# Mutating an antibody Fv against a FlgD/Vpr Ig-like domain

The target is a FlgD/Vpr Ig-like domain-containing protein from a Gemmatimonadota bacterium.

Target sequence: MHANAPNPFNAETIISFDLPDAGEARLAVFNLAGQQVAQLIDRPLDAGHHTYRWNARTDDGRPLATGVYLYRLEALGMIRSGKRLLLR

Starting Fv, numbered sequentially along each chain: VH: QVQLLESGGKLVKPGGSLRLSCAASGFTFDEFLMIWIRQAPGKGLEWISYINADGSQKIYADSLMGRFTISRDNAKNSLYLQMNSLRTEDTAVYYCARDGDSGFRFFLYPEDDMHWGQGTLVTVSS VL: DIVMTQSPLSLPVTPGEPASISCRSSQSLVNSIGDNYLEWYLQKPGQSPQLLIYLASYRASGVPDRFSGSGSGTDFTLKISRVEAEDAGVYYCMQTWDDLGTFGGGTKVEIK

Predicted complex (target, then binder):
């Protein structure tokens, strides 16, 4: 997977992924300095397709600035990590 | 089931032009990034071009910009590579590949992000 | 462009023996949270490349435990603990730091 695809996301966007089996899932977003700015998912999920509407805000509700952010998904012993450009 | 089928590879003379096609099925084509990758005989793999889901952004390897054009027709589930001013060093198998979804979407298993076609051979020779 | 350099170019291996392949990038591939944007592929004769390792050290689904990836930043290694006949082919590293990734030159593993 390419970490910084040319498809940026908007401030209100749908995040989606597929789980082949049920299990714990954790999805977090970081700034380029490596500081976590949001934890979007930290709970058990069923197998299947998952969608999450995110308004591009920190966990305490402050809007994220335009820029490149890192994401990390951990589930089922797997890790996915990459970059996405946010356009505010 | 994701399927990608390249076509149009053939023998052409230096300086000629050729258009490659890739027919896609088994997924929602207009939601995915698409890629052309080539492999010269006995050589390694080279990413050459990249197009986003709606076709609004195109990226080319530096040495190939200006001679090749990537495009897509989302109504026909088809990806294209227009190759002009062909040179003998363009001889290669050309692969079509799907990479990712539009937006902030991903698959847990990274091998599911990327699917390759079987390739089509372009030979540039006198 | 990020240049990926592999060594050796050719690696004859006796079945059952270990193998090690090196990959070096012209710039660091590790991000600020410690993830390395480096993948390993195997291309068996007559086939499309298949993903073996992602994020430098994680095995793709169905890849045997004898394959392991290591390294960080600019220096990466793929190891096969006990080479089997089916492991023959050309191994590539690829950086995924840029939108348009680049491959190493390849390492041909031959079973002797």
């Amino acid at each position: 997977m390419h970490a910084n695809a040319p498809n940026p996301f908007n401030a209100e966007t749908i995040i989606s992924f597929d789980l082949p089996d049920a299990g714990e899932a954790r999805l977090a977003v970081f700034n380029l300095a490596g500081q976590q700015v949001a934890q979007l998912i930290d709970r058990p999920l069923d197998a299947g397709h998952h969608t999450y509407r995110w308004n591009a805000r920190t966990d305490d509700g402050r809007p994220l600035a335009t820029g490149v952010y890192l994401y990390r998904l951990e589930a089922l012993g797997m890790i996915r990590s990459g970059k996405r450009l946010l356009l505010r | 089931q994701v399927q990608l089928l390249e076509s149009g590879g053939k023998l052409v003379k230096p300086g000629g032009s050729l258009r490659l096609s890739c027919a896609a099925s088994g997924f929602t084509f207009d939601e995915f990034l698409m890629i052309w990758i080539r492999q010269a005989p006995g050589k390694g793999l080279e990413w050459i071009s990249y197009i986003n889901a709606d076709g609004s952004q195109k990226i080319y390897a530096d040495s190939l910009m200006g001679r090749f054009t990537i495009s897509r027709d989302n109504a026909k589930n088809s990806l294209y590579l227009q190759m002009n001013s062909l040179r003998t060093e363009d001889t290669a198998v050309y692969y079509c590949a799907r990479d990712g979804d539009s937006g902030f979407r991903f698959f847990l298993y990274p091998e599911d992000d990327m699917h390759w076609g079987q390739g089509t051979l372009v030979t540039v020779s006198s | 462009d990020i240049v990926m350099t592999q060594s050796p170019l050719s690696l004859p291996v006796t079945p059952g023996e270990p193998a090690s392949i090196s990959c070096r990038s012209s710039q660091s591939l590790v991000n600020s949270i410690g993830d390395n944007y480096l993948e390993w592929y195997l291309q068996k004769p007559g086939q499309s490349p298949q993903l073996l390792i992602y994020l430098a050290s994680y095995r793709a689904s169905g890849v045997p435990d004898r394959f392991s990836g290591s390294g960080s930043g600019t220096d990466f290694t793929l190891k096969i603990s006990r080479v089997e006949a089916e492991d023959a082919g050309v191994y590539y590293c690829m950086q995924t730091w840029d939108d348009l990734g680049t491959f190493g030159g390849g390492t041909k593993v031959e079973i002797k």

All structures and changes in binding described here are computed, and none has been confirmed by measurement.

## The light-chain loops and their neighbors

Trial 1 makes light-chain D99N in CDR-L3, where the aspartate only grazes target N4, A5 and P6. The mutation is predicted to weaken binding, so the starting design remains the current lead. The asparagine hydrogen-bonds to the backbone of target A5 and N7 and rests on P6. These favorable-looking contacts do not explain the loss.

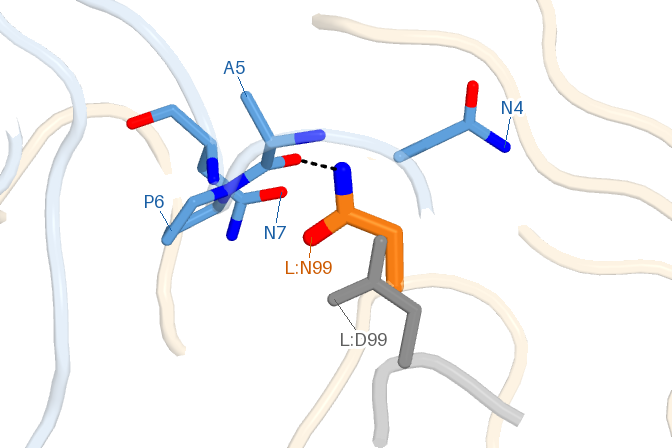
Light-chain D99N beside target N4, A5, P6 and N7, with the old side chain gray, the new one orange and the target blue. The close-ups each come from a single predicted structure, whose polar contacts are dashed; a bond that most other predictions lack is treated as absent in the text.

Trial 2 combines heavy-chain D113F with light-chain Y37Q. D113 forms a salt bridge with target R80, while Y37 lies against target G82 and K83. The pair is expected to make binding weaker. No reliable binding mode emerges, and the cost cannot be assigned to either mutation.

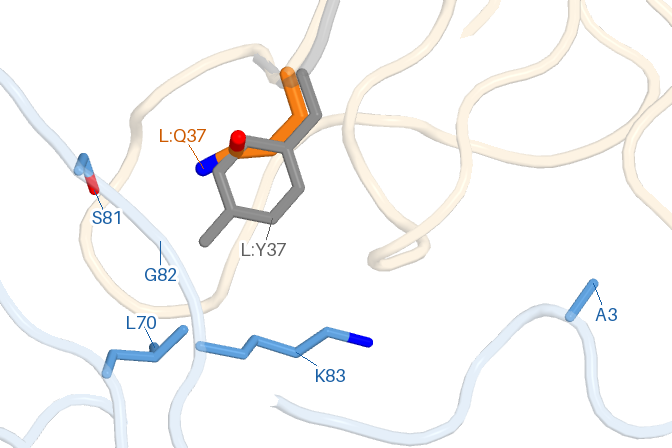
Light-chain Y37Q with target A3, L70, S81, G82 and K83.

Trial 3 makes light-chain N31D, at a CDR-L1 position touching target L70. In the model this seems to help binding, and the variant becomes the current lead. The L70 contact persists, and the backbone of heavy-chain G103 gains a hydrogen bond to target R84. A negative charge may suit a target face that carries R72 and K83, although D31 forms no salt bridge.

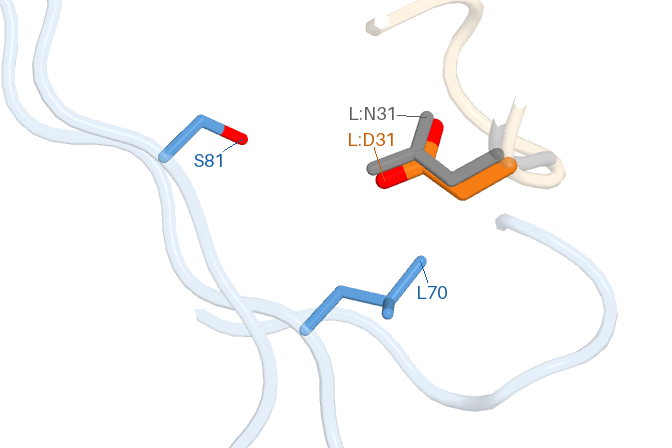
Light-chain N31D with target L70 and S81.

Trial 4 makes light-chain D98E/D99N. D98 brushes target N4, and D99 rests on target P6. The variant is predicted to bind better, and both mutations are carried forward. The longer E98 hydrogen-bonds to target H2 and contacts N4, while N99 bonds to N7 and the A5 backbone. Since D99N alone fared worse earlier, the gain may depend on E98 or on the D31 background.

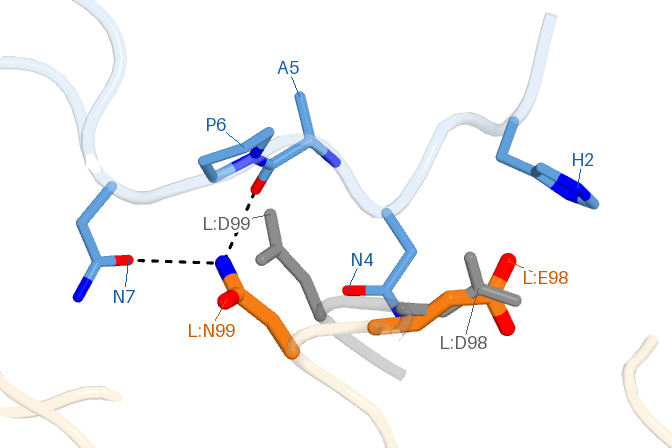
Light-chain D98E/D99N with target H2, N4, A5, P6 and N7.

Trial 5 joins heavy-chain D101E to light-chain D35N/L100F. The backbones of D101 and L100 hydrogen-bond to target N7 and N4, respectively, while D35 pairs with target R72 and bonds to S81. Against the current lead, predicted binding is inferior. E101 keeps its bond, F100 leans on N4, and N35 holds S81 but loses the salt bridge. Light-chain I33 also loses R72, and light-chain L55 loses I79 and S81. Neutralizing D35 is a plausible cause, though it is not isolated.

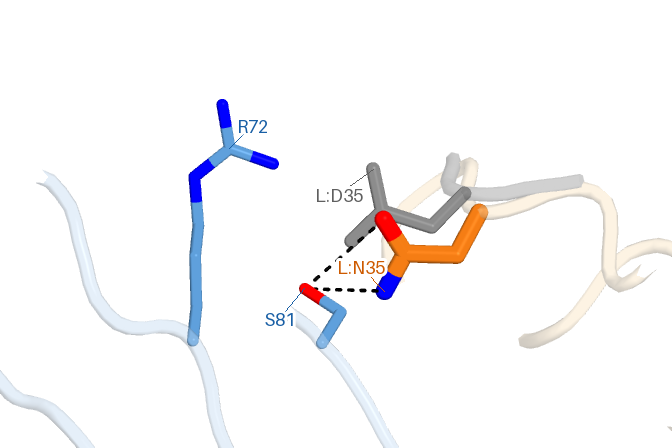
Light-chain D35N with target R72 and S81.

## CDR-H3 and the target's strands

Trial 6 combines heavy-chain F104L/P110A with the light-chain reversion D31N. F104 nestles among target F9, I15, W54, Y71 and R84 and pairs backbone to backbone with S16. P110 touches target M78, and D31 touches L70. The prediction places the variant far below the current lead, without a dependable docked structure. Leucine may underfill the aromatic site, but the variant also undoes a favorable mutation and removes a proline's rigidity.

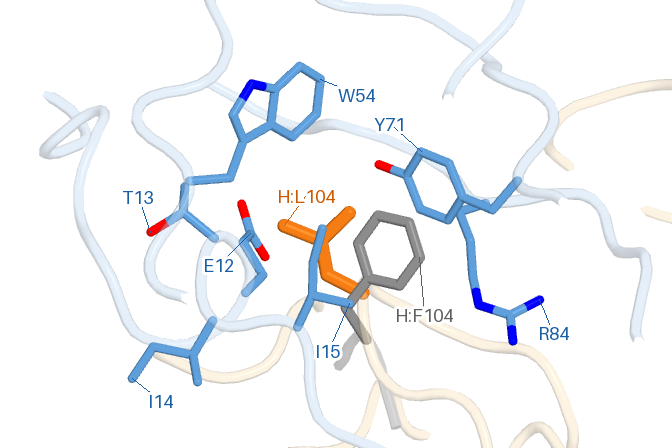
Heavy-chain F104L with target E12, T13, I14, I15, W54, Y71 and R84.

Trial 7 makes heavy-chain G103T/F106E/Y109W. The G103 backbone bonds to target R84, and Y109 covers target P20 and M78. F106 sits among target I15, F17, L27, Y71 and L73, with its backbone paired to S16. These mutations are predicted to weaken binding greatly, and the model cannot place the antibody with confidence. Burying a carboxylate among hydrophobic residues is probably costly, though the two enlarged side chains may contribute.

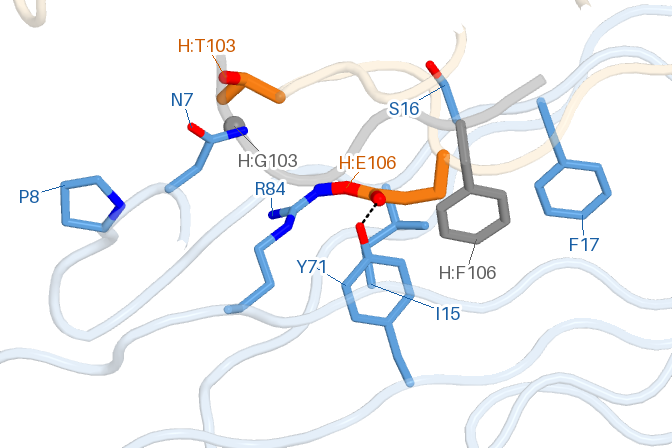
Heavy-chain G103T/F106E with target N7, P8, I15, S16, F17, Y71 and R84.

Trial 8 makes heavy-chain F104S/L108F. F104 fills the site around target I15 and Y71, and L108 contacts target P20, A75, L76 and M78. The pair should, by prediction, make binding weaker. S104 retains the S16 pairing and bonds to the target I14 backbone, but gives up the ring's packing. F108 pairs with the target D18 backbone and touches L19, L73, E74, A75, M78 and R80, while heavy-chain F106 loses F17 and L27. The new contacts apparently cannot repay the lost hydrophobic burial.

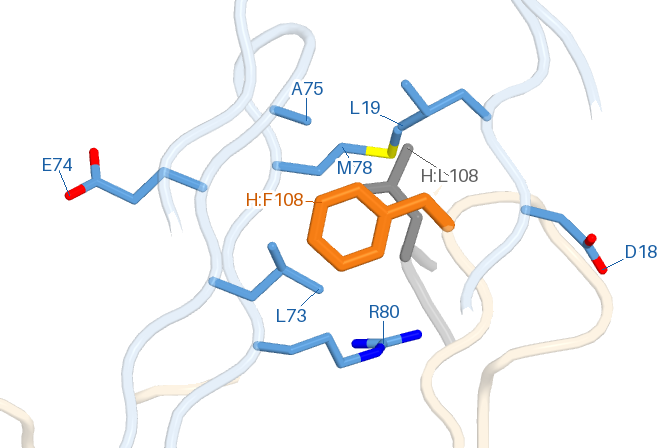
Heavy-chain L108F with target D18, L19, L73, E74, A75, M78 and R80.

Trial 9 pairs heavy-chain R105Q with light-chain Y54L. R105 only skims target S16 and R84, and the framework residue Y54 lies on target M78. Computationally, the combination seems to hurt binding badly, leaving no trustworthy complex. Such modest original contacts do not explain so large a loss.

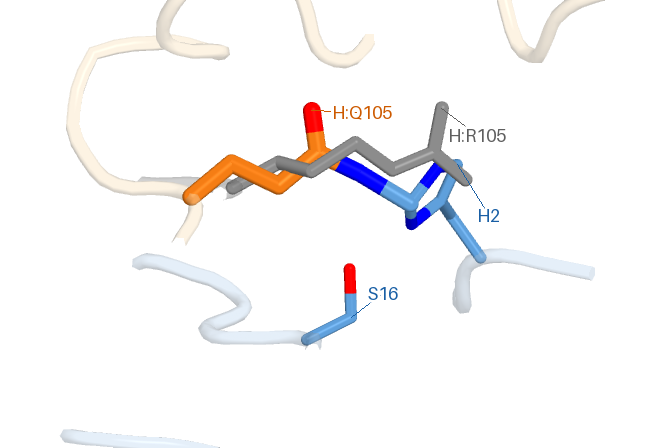
Heavy-chain R105Q with target H2 and S16.

Trial 10 pairs heavy-chain F104R with light-chain Y58F. F104 occupies its hydrophobic site beside target R84, and Y58 in CDR-L2 contacts target I79. The variant is predicted to bind far worse, and its placement is uncertain. Arginine would bring positive charge into a greasy site next to another arginine, which seems more disruptive than losing the Y58 hydroxyl, though neither is tested alone.

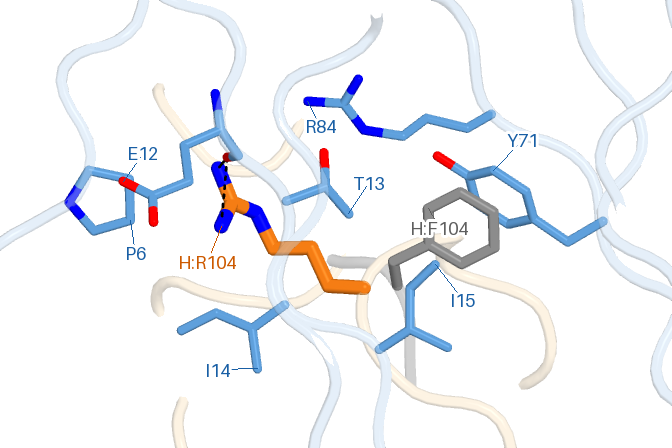
Heavy-chain F104R with target P6, E12, T13, I14, I15, Y71 and R84.

## Around target L70 and R80

Trial 11 makes light-chain I33M. The isoleucine fits among target F30, G34, L70 and R72. Compared with the current lead, computed binding is far inferior, and no credible binding mode remains. This single mutation suggests that hydrophobicity alone is insufficient: the site appears to favor a compact, branched side chain over a long, flexible one.

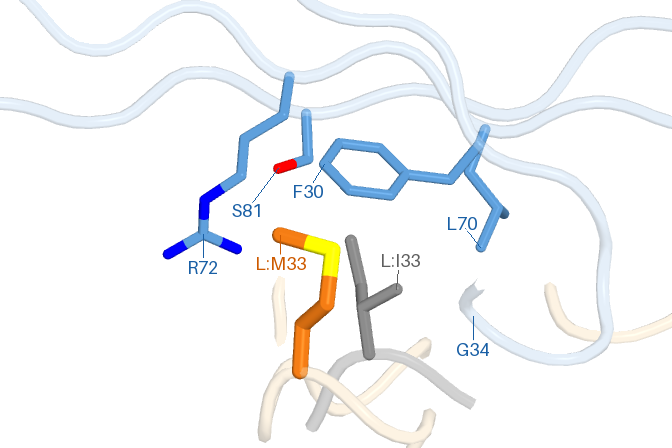
Light-chain I33M with target F30, G34, L70, R72 and S81.

Trial 12 makes heavy-chain K58I/Y109G/D113F. K58 in CDR-H2 has no lasting target contact, Y109 covers target P20 and M78, and D113 pairs with target R80. The prediction ranks the variant above the current lead, and all three mutations are kept. I58 stays clear of the target, G109 grazes R80, and F113 lies against R80, as heavy-chain L108 and D112 now do.

Heavy-chain D101 gains a hydrogen bond to target N7, while heavy-chain F104, F106 and F107 lose contacts with W54, L27 and R80, respectively. Glycine may let the loop resettle around R80, whose flat guanidinium group can suit an aromatic neighbor. No single mutation can be credited, and D113F also appeared in the weaker variant of trial 2.

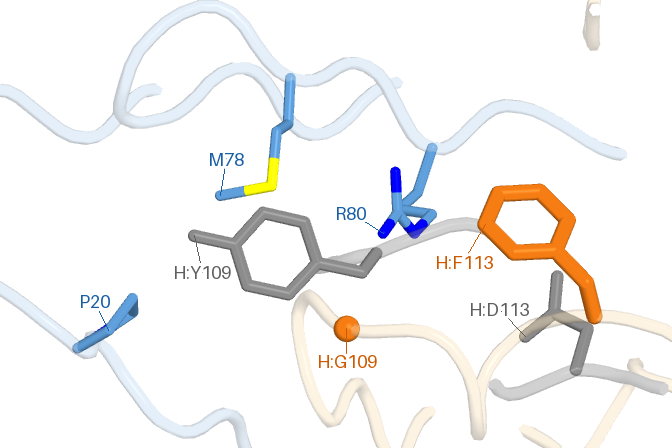
Heavy-chain Y109G/D113F with target P20, M78 and R80.

Trial 13 combines heavy-chain L108F with light-chain Y37K. L108 now sits among target F17, L19, M78 and R80, while Y37 rests on G82 and K83. The pair is predicted to weaken binding sharply, with no well-defined complex. The lysine may repel target K83, and the phenylalanine may crowd its neighbors.

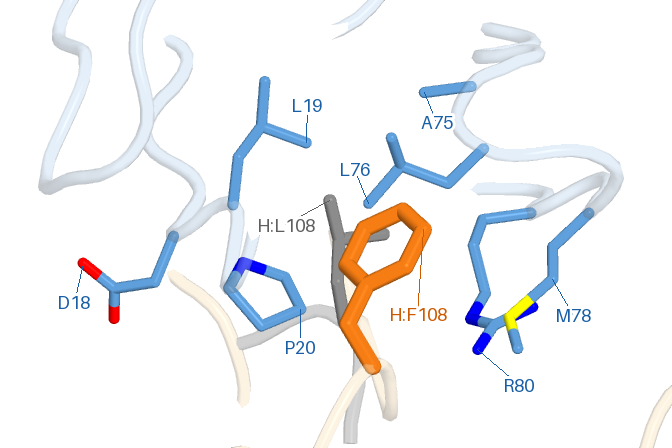
Heavy-chain L108F with target D18, L19, P20, A75, L76, M78 and R80.

## From the periphery to the center

Trial 14 makes heavy-chain D30S in CDR-H1, where the aspartate has no persistent target contact. This is expected to make binding about the same, and the current lead is retained. Serine is equally detached, which probably explains the indifference. Elsewhere, heavy-chain L33 gains contact with target N7, and light-chain D35 loses some packing against R72.

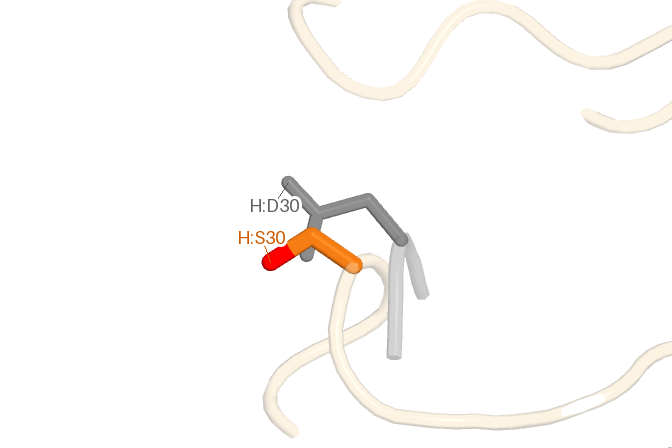
Heavy-chain D30S, with no target residue close enough to draw.

Trial 15 joins heavy-chain G109E to light-chain L55F/W97E. G109 grazes target R80, L55 contacts I79 and S81, and the W97 backbone bonds to K83. In the model, the set seems to hurt binding severely. E109 touches target P20, F55 adds R80, and E97 forms a salt bridge with K83. However, heavy-chain I59, D101 and L108 lose contacts with target A3, N7 and R80, respectively. The new interactions may come at the price of the overall fit.

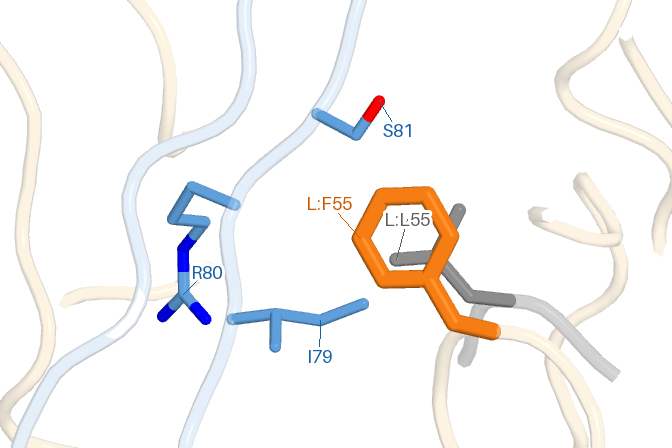
Light-chain L55F with target I79, R80 and S81.

Trial 16 combines heavy-chain D101A/R105K with light-chain I33F. D101 bonds to target N7 and pairs with R84, R105 pairs with target D18, and I33 fills the site by F30 and L70. The variant is predicted to bind far worse and has no reliable docked structure. Alanine cannot maintain a salt bridge, and phenylalanine may fit position 33 poorly, as methionine seemed to.

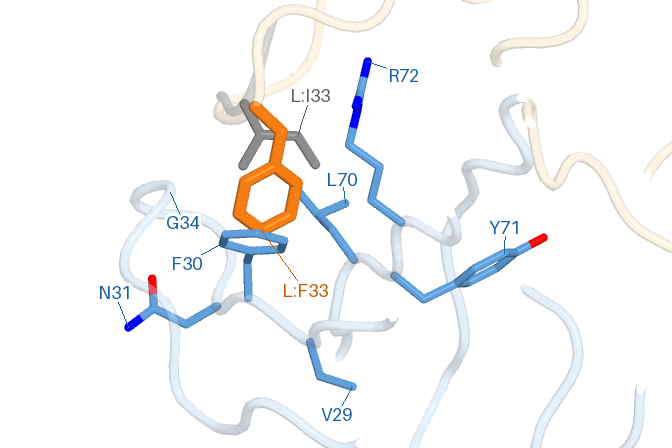
Light-chain I33F, laid onto the earlier design's pose, with target V29, F30, N31, G34, L70, Y71 and R72.

Trial 17 combines heavy-chain D112Y with light-chain D35S/Y37N. D112 forms a salt bridge with target R80, D35 engages R72 and S81, and Y37 covers G82 and K83. Set against the current lead, modelled binding is much poorer, and the arrangement is unresolved. Removing acidic partners from both arginines is a likely burden, as is losing the tyrosine ring at position 37.

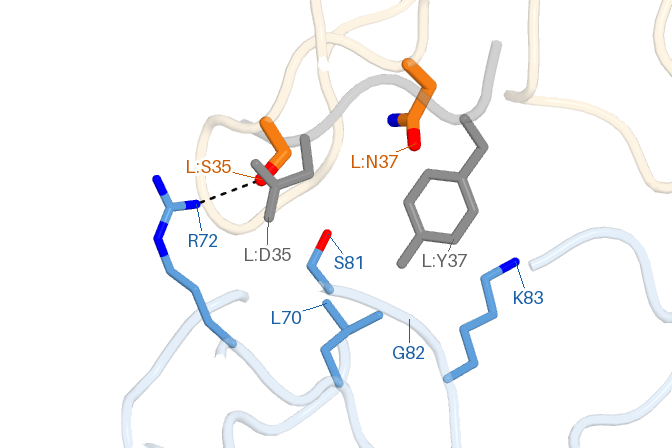
Light-chain D35S/Y37N with target L70, R72, S81, G82 and K83.

Trial 18 makes heavy-chain F104Y/F107L/G109E. F104 contacts target F9, I15, Y71 and R84, while F107 and G109 lightly touch D18 and R80, respectively. The prediction puts the variant far below the current lead, without a convincing complex. The site at 104 may have no room for a hydroxyl, but G109E, shared with trial 15, could also be responsible.

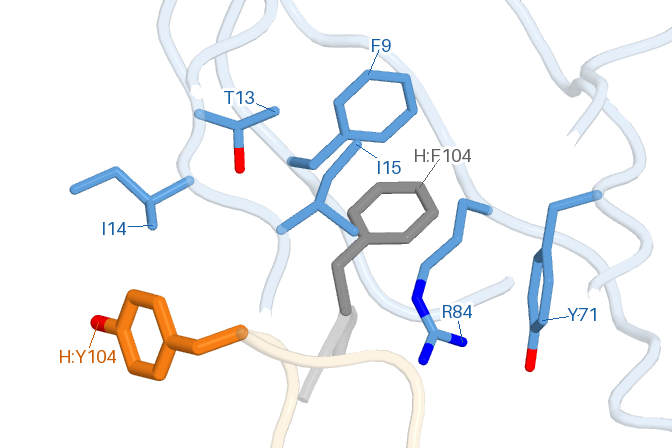
Heavy-chain F104Y, laid onto the earlier design's pose, with target F9, T13, I14, I15, Y71 and R84.

## What the target asks of a binder

The best design comes from trial 12 and carries heavy-chain K58I/Y109G/D113F and light-chain N31D/D98E/D99N. It is predicted to bind far better than the starting design, with a confidently modelled interface.

Final sequence: VH: QVQLLESGGKLVKPGGSLRLSCAASGFTFDEFLMIWIRQAPGKGLEWISYINADGSQIIYADSLMGRFTISRDNAKNSLYLQMNSLRTEDTAVYYCARDGDSGFRFFLGPEDFMHWGQGTLVTVSS VL: DIVMTQSPLSLPVTPGEPASISCRSSQSLVDSIGDNYLEWYLQKPGQSPQLLIYLASYRASGVPDRFSGSGSGTDFTLKISRVEAEDAGVYYCMQTWENLGTFGGGTKVEIK

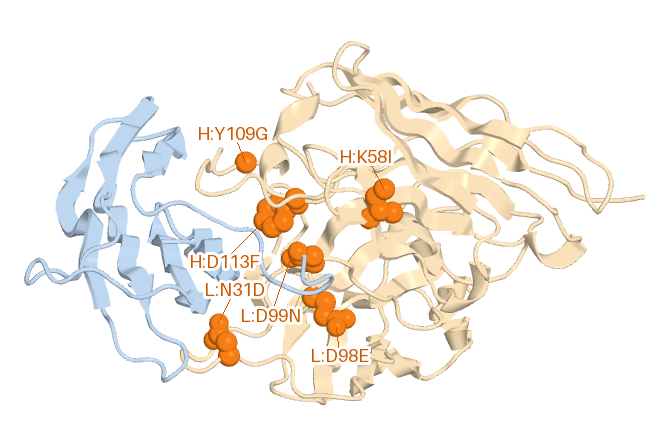
The final complex, with the target pale blue, the binder pale orange and side chains that differ from the start as orange spheres.

The predictions favor a hydrophobic CDR-H3 whose backbone pairs with the target strand at S16 and D18. Heavy-chain F104 and F106 supply rings around target Y71, and L108 fits between F17, L19 and M78. On the light chain, they favor branched I33 beside target F30 and L70, and aromatic Y37 over G82 and K83. Of these positions, only 33 was mutated alone.

Complementary charges surround this core. Light-chain D35 meets target R72, heavy-chain D101 meets R84, heavy-chain R105 meets D18, and heavy-chain D112 meets R80 alongside F113. The predictions also favor aspartate at light-chain 31 and, in combination, flexible heavy-chain G109 and polar light-chain E98/N99 near the target's N-terminal loop.

They argue against charging or shrinking the buried phenylalanines, enlarging light-chain I33, and stripping acidic partners from the target's arginines. An added hydrogen bond or salt bridge is not enough by itself to improve predicted binding.